# Mutating a minibinder against a putative general stress protein

Target, a putative general stress protein: MNSGKPVFAICHGPQLLISADVIRGRKLTAVKPIIIDVKNAGAEFYDQEVVVDKDQLVTSRTLDDLPAFNREALRLLGA

Starting binder: HNSDREFEILFGAGPLNYVLKAKGNRYEIKRVPLKHAKRPATPEDKAEAEKLKKWAEAFFKLVQKALQ

Predicted complex (target, then binder):
């Protein structure tokens, strides 16, 4: 996170951002079982297919959201 | 150049959490223990984790192709 490299997280993946203590103030989405956890950790949660924060962090809720996730992730990587 | 590109994919199912670390044309997948998770993984968690791992590998290959 603090190196500035792109980070992509899907499903329960945002739990790793909580564990690393780098989620506070970040804009993201997540799978339903962890929504309360990310909010309590200080994230700005949005219920959307994909959320992009600072052109670095791209998150999606489930594998059903992959078309939107792939589009934003490839754009960010310069594809 | 592609050889300098780095990114990470964070994915998981319940207590099973992984990171795919990409560097250039190579990647590695490692399981990352959660500090606070104590719930044991169920067969459903394991099945979902395998789907996500396959997806993460496919996504990496998609990125490699798109950057050619």
């Amino acid at each position: 996170m603090n190196s500035g490299k792109p980070v992509f997280a899907i499903c329960h993946g945002p739990q790793l951002l909580i564990s690393a203590d780098v989620i506070r103030g970040r804009k993201l989405t997540a799978v339903k079982p962890i929504i309360i956890d990310v909010k309590n950790a200080g994230a700005e949660f949005y219920d959307q297919e994909v959320v992009v924060d600072k052109d670095q962090l791209v998150t999606s809720r489930t594998l059903d959201d992959l078309p939107a996730f792939n589009r934003e992730a490839l754009r960010l990587l310069g594809a | 150049h592609n050889s300098d590109r780095e990114f990470e994919i964070l994915f998981g199912a319940g207590p099973l959490n992984y990171v795919l670390k990409a560097k250039g044309n190579r990647y590695e997948i490692k399981r990352v223990p959660l500090k606070h998770a104590k719930r044991p993984a169920t067969p459903e968690d394991k099945a979902e984790a395998e789907k996500l791992k396959k997806w993460a590998e496919a996504f990496f290959k998609l990125v490699q192709k798109a950057l050619q």

All structures and outcomes here are computed predictions, and none has been tested by experiment.

## The first strand and the helix

Round 1 makes F7Y in the binder's first strand. With this mutation present, the predicted hold on the target stays about the same. Tyr7 lies against target Pro6, Phe8 and Leu77 just as Phe7 does, suggesting that the ring does the work and the hydroxyl adds little. The starting binder remains the parent sequence.

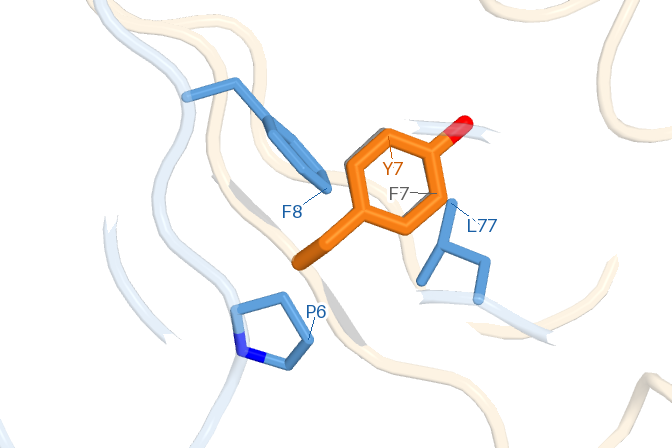
F7Y beside target Pro6, Phe8 and Leu77, with the old side chain in gray, the new one in orange and target residues in blue. These views use one predicted model apiece and draw its polar contacts as dashes; the text follows the consensus of the predictions, so the two can differ.

Round 2 tries G12Y, further along that strand, and the prediction is strongly unfavorable. In the parent sequence, Gly12 forms a backbone hydrogen bond with target His12. With tyrosine there, the binder cannot be placed reliably, so there are no new contacts to inspect. The backbones may approach too closely to admit a ring. Gly12 stays.

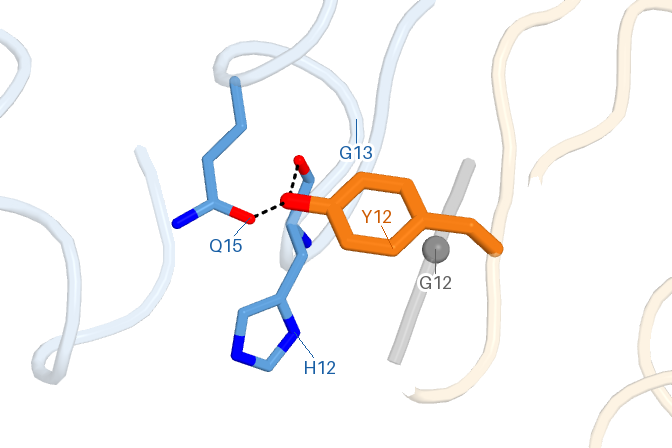
G12Y with target His12, Gly13 and Gln15.

Round 3 pairs E8V in the strand with W55E in the helix. Judged against the parent sequence, the modelled hold is neither firmer nor looser. Val8 keeps the backbone hydrogen bonds to target Pro6 and Phe8, but trades a salt bridge with target Lys5 for contact with target Val7. Binder Trp55 touches target Ile10, Leu63, Leu66 and Phe69, of which Glu55 reaches only Leu66. The mutations could each be neutral or could cancel, and the pair is not kept.

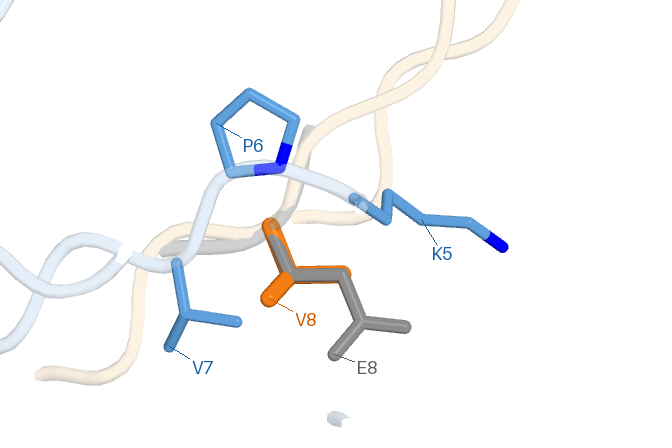
E8V with target Lys5, Pro6 and Val7.

Round 4 combines L10A in the strand with L67E near the helix's end, and the predicted association deteriorates. Ala10 preserves the backbone bonds to target Phe8 and Ile10 but falls short of target Val7 and Leu17. Glu67 gives up leucine's contact with target Ala79. Both mutations remove nonpolar packing, so either could be responsible, and both are dropped.

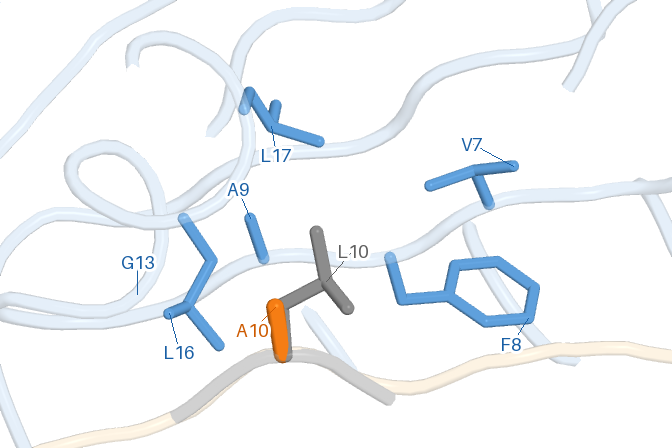
L10A with target Val7, Phe8, Ala9, Gly13, Leu16 and Leu17.

Round 5 tests G12L. Computed affinity decreases relative to the parent sequence. Leu12 touches target His12, but the backbone bond to that residue is gone, as are the hydrogen bonds from binder Leu10 to target Ile10 and from binder Gly14 to target Gln15. The added side chain appears to prop the chains apart, and it is not kept.

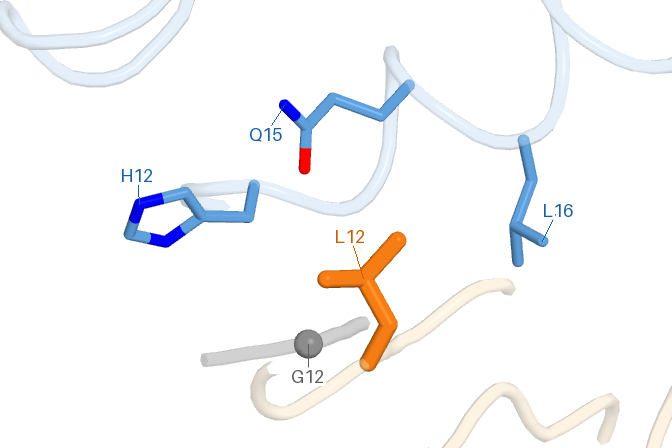
G12L with target His12, Gln15 and Leu16.

Round 6 makes W55E alone. Provided this mutation is present, the binder's hold is predicted to tighten. Glu55 again retains only target Leu66 from tryptophan's broad footprint. Meanwhile binder Lys51 reaches target Leu63 and binder Phe59 gains target Leu74 and Leu77, although binder Leu62 loses target Leu74. Removing the bulky ring may let the helix settle differently. The result also implies that E8V offset this benefit in round 3. W55E enters the parent sequence.

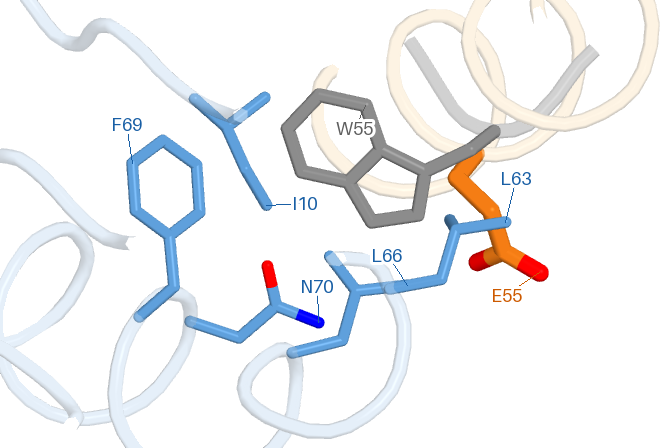
W55E with target Ile10, Leu63, Leu66, Phe69 and Asn70.

## Around target His12 and Leu16

Round 7 places N17L in the binder's second strand, and the prediction is favorable. Asn17 touches only target Leu16, whereas the new leucine also meets His12 and Gln15 on the same target helix. A nonpolar side chain probably covers this surface better than an amide, enough to outweigh the lost hydrogen bond from binder Gly14 to target Gln15. N17L is carried forward with W55E.

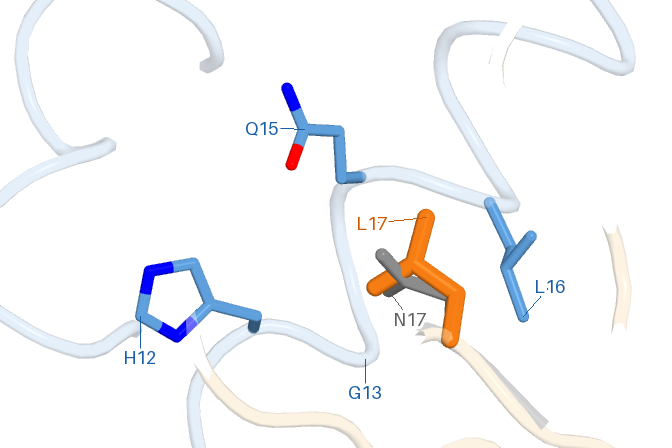
N17L with target His12, Gly13, Gln15 and Leu16.

Round 8 tries G12H. Judged against the parent sequence, the modelled hold is far looser. As with tyrosine, no dependable bound arrangement emerges. Polar and nonpolar replacements have both fared poorly, which suggests that the backbone bond to target His12 depends on glycine's small size or flexibility. The mutation is dropped.

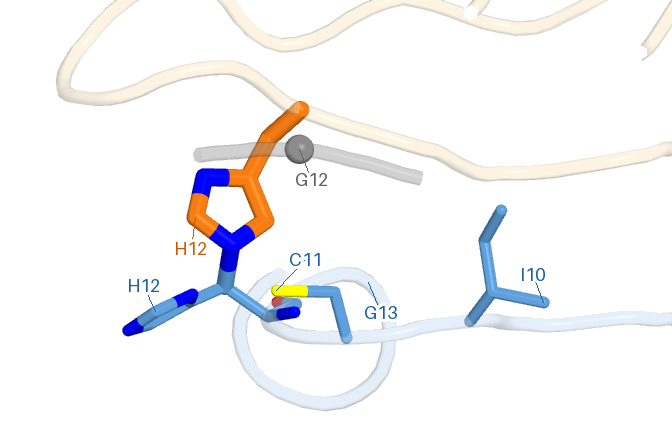
G12H with target Ile10, Cys11, His12 and Gly13.

## The strand pairing and its flanks

Round 9 joins F7L in the strand to E55D in the helix, and the predicted association deteriorates sharply. Leu7 only grazes target Pro6 and Phe8 and misses target Leu77, from which binder Arg5 also detaches. Asp55 still touches target Leu66. The contacts point toward the missing aromatic ring, but neither mutation is tested alone. Neither is kept.

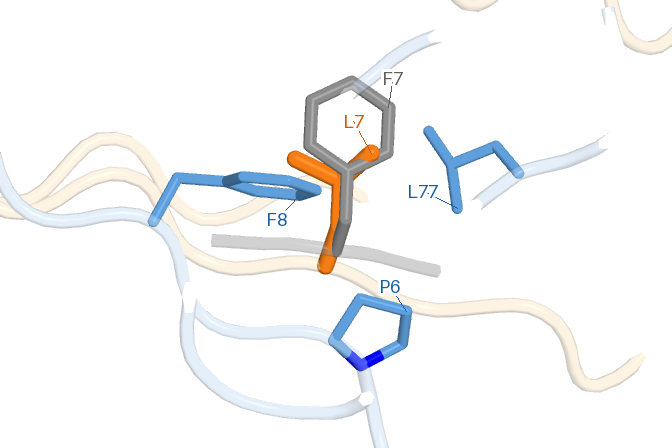
F7L with target Pro6, Phe8 and Leu77.

Round 10 makes E6D and E8T in the first strand. Computed affinity is roughly maintained. Both parent glutamates form salt bridges with target Lys5, and both bridges disappear, though Asp6 still touches the lysine. Binder Arg5 also loses target Leu77. Thr8 retains the backbone bonds to target Pro6 and Phe8, so strand pairing seems to matter more here than charge pairing. The parent sequence stands.

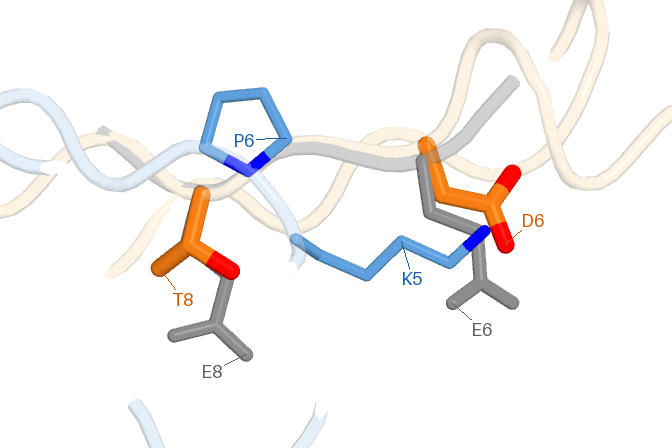
E8T and E6D with target Lys5 and Pro6.

Round 11 brings F11I in the strand and L34M in a loop. With both present, the hold is expected to loosen. Ile11, like Phe11, merely brushes target Ile10 and Gly13. Met34 rests against target Gln15, which Leu34 only skims, while binder Leu52 loses target Cys11. These modest shifts do not clearly explain the decline. The pair is discarded.

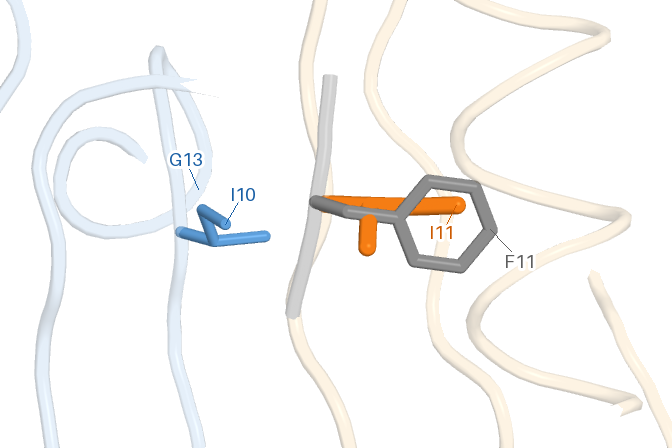
F11I with target Ile10 and Gly13.

Round 12 combines E8I in the strand with L52M in the helix, and the prediction is strongly unfavorable. Ile8 keeps its backbone bonds but exchanges the salt bridge to target Lys5 for contact with target Val7. Met52 touches target Cys11 and Leu63, as leucine does. Elsewhere, binder Gly12 loses its bond to target His12, and binder Lys38 its salt bridge to target Asp37. The binder may have shifted, but the cause cannot be assigned to either mutation. Both are dropped.

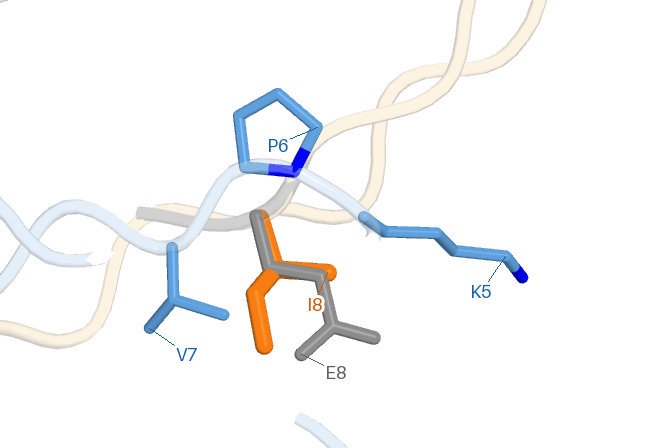
E8I with target Lys5, Pro6 and Val7.

Round 13 puts L10P in the first strand. Against the parent sequence, the modelled hold is much looser. Pro10 keeps most of leucine's packing partners, but loses target Leu17 and the backbone bond to target Phe8. Proline has no amide hydrogen to donate, so it probably disrupts the strand pairing. New contacts from binder Ile9 and Leu52 to target Ile10 do not compensate, and Leu10 stays.

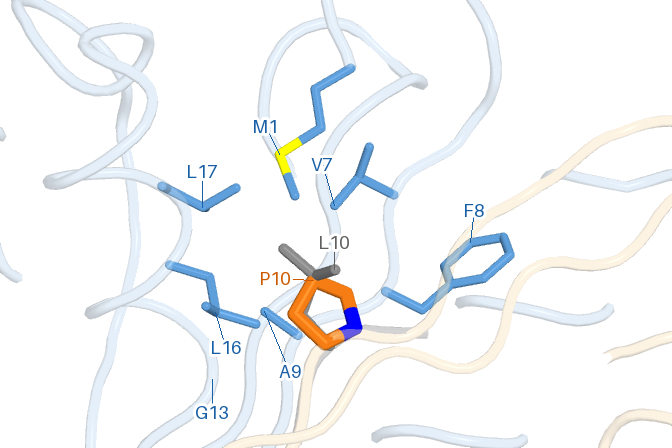
L10P with target residues including Val7, Phe8, Ala9, Gly13, Leu16 and Leu17.

## The loops and the helix face

Round 14 makes L34A in a binder loop, and the predicted association holds about steady. Leu34 only skims target Gln15 and Ser19, and Ala34 makes no lasting contact, so there is apparently little to lose. The parent sequence is unchanged.

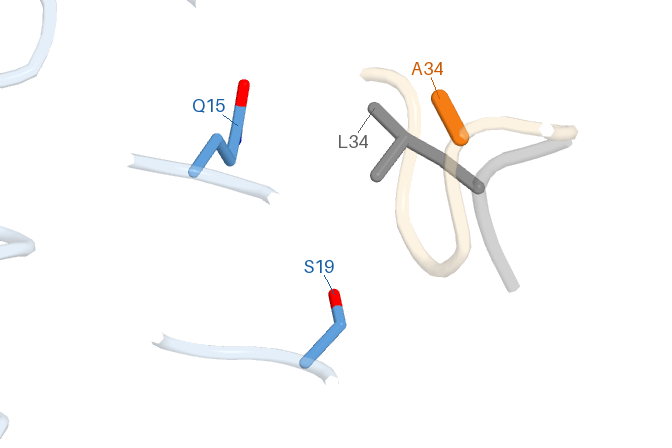
L34A with target Gln15 and Ser19.

Round 15 tests R5K in the loop before the first strand. Computed affinity is about the same as for the parent sequence. The new lysine keeps arginine's hydrogen bond to the backbone of target Leu77, though it no longer packs against that residue. Either long hydrogen-bond donor seems adequate, and Arg5 is retained.

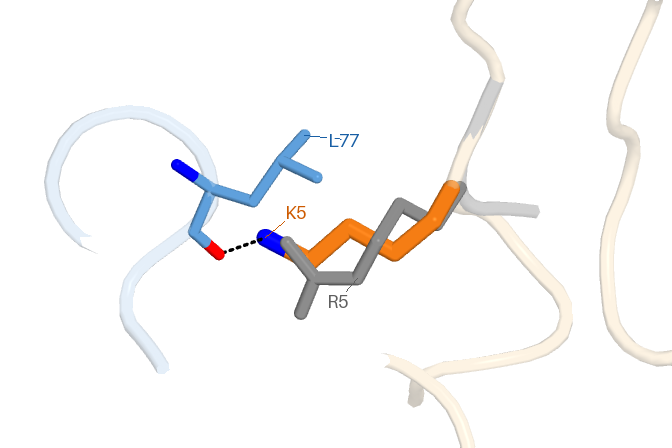
R5K with target Leu77.

Round 16 introduces E55F in the helix. Provided it is present, the hold is predicted to loosen. Phe55 adds target Ile10, Phe69 and Asn70 to glutamate's contact with Leu66, while binder Arg5 loses its packing against target Leu77. Like tryptophan, phenylalanine touches more of the target yet fares worse, perhaps because a ring here compromises the fit elsewhere. Glu55 stays.

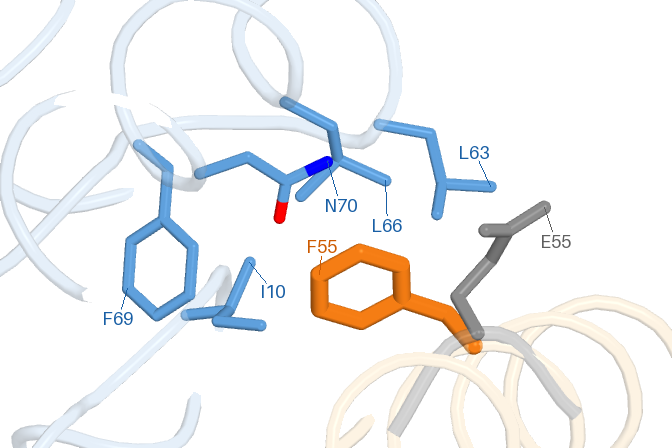
E55F with target Ile10, Leu63, Leu66, Phe69 and Asn70.

Round 17 pairs F7Y in the strand with V32E in a loop, and the prediction is favorable. Tyr7 keeps target Pro6, Phe8 and Leu77, and Glu32 touches target Leu16 as valine does, so the contacts do not explain the gain. The neutral result for F7Y in round 1 hints at a role for V32E, but that parent sequence was different and V32E is not tested alone. Both are carried forward.

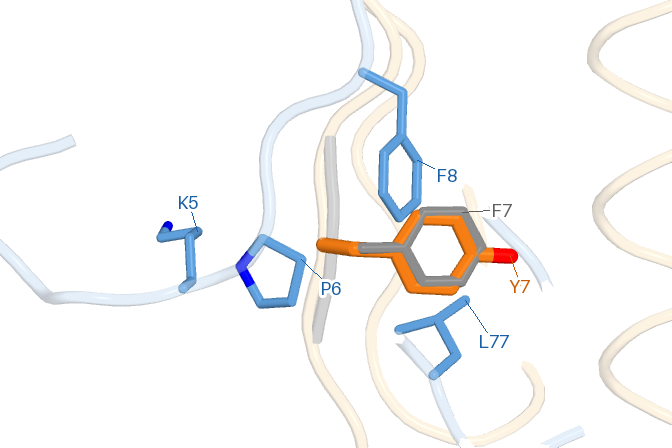
F7Y with target Lys5, Pro6, Phe8 and Leu77.

Round 18 makes R5M in the opening loop and L52I in the helix. Judged against the new parent sequence, the modelled hold is looser. Met5 touches target Leu77 but cannot donate arginine's hydrogen bond. Ile52 keeps target Cys11 and Leu63, while binder Glu55 gains target Leu63, binder Glu48 loses it, and binder Gly12 loses its bond to target His12. That bond also vanishes in round 12, suggesting that the shape of binder residue 52 matters, although each variant carries another mutation. Neither mutation is kept.

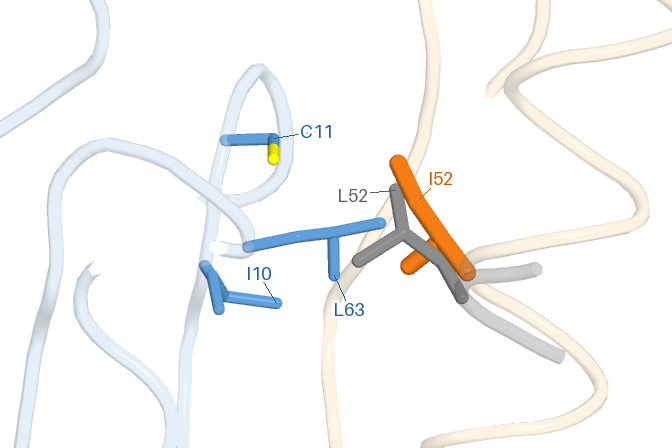
L52I with target Ile10, Cys11 and Leu63.

## The whole interface

The best design comes from round 17 and carries F7Y, N17L, V32E and W55E. It is predicted to bind far better than the starting binder, and its interface is modelled with confidence.

Final binder: HNSDREYEILFGAGPLLYVLKAKGNRYEIKREPLKHAKRPATPEDKAEAEKLKKEAEAFFKLVQKALQ

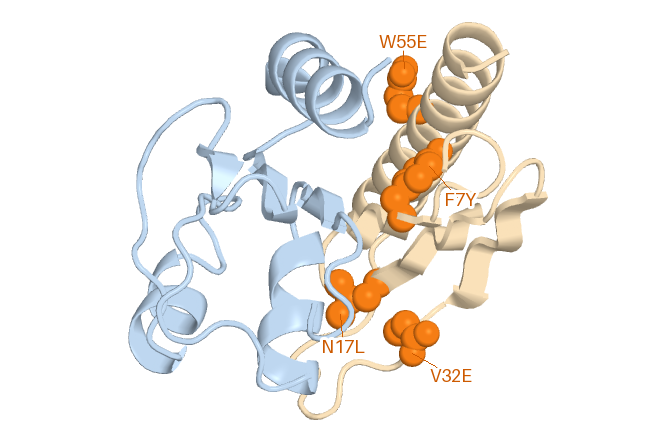
The final complex, with the target in pale blue, the binder in pale orange and side chains that differ from the start as orange spheres.

The predictions favor a binder whose first strand pairs with the target backbone, through binder positions 8, 10 and 12. They favor glycine at 12, leucine at 10 to reach target Val7 and Leu17, and probably an aromatic ring at 7 against target Pro6, Phe8 and Leu77. At binder position 17, leucine suits the surface of target His12 and Leu16 better than asparagine does.

On the binder helix, the favored arrangement has glutamate at 55, with Leu52 against target Cys11 and Leu63, and Phe59 spanning target Phe8 and the helix from Asn70 to Leu77. Binder Glu32 is favored in combination with Tyr7. There is latitude for lysine at 5, alanine at 34, or aspartate at 6 together with threonine at 8.

The predictions argue against bulk at binder position 12, proline at 10 and large aromatics at 55. Less firmly, because the evidence comes from paired mutations, they also discourage shortening Leu10, removing the ring at 7, placing valine or isoleucine at 8, and replacing Leu52.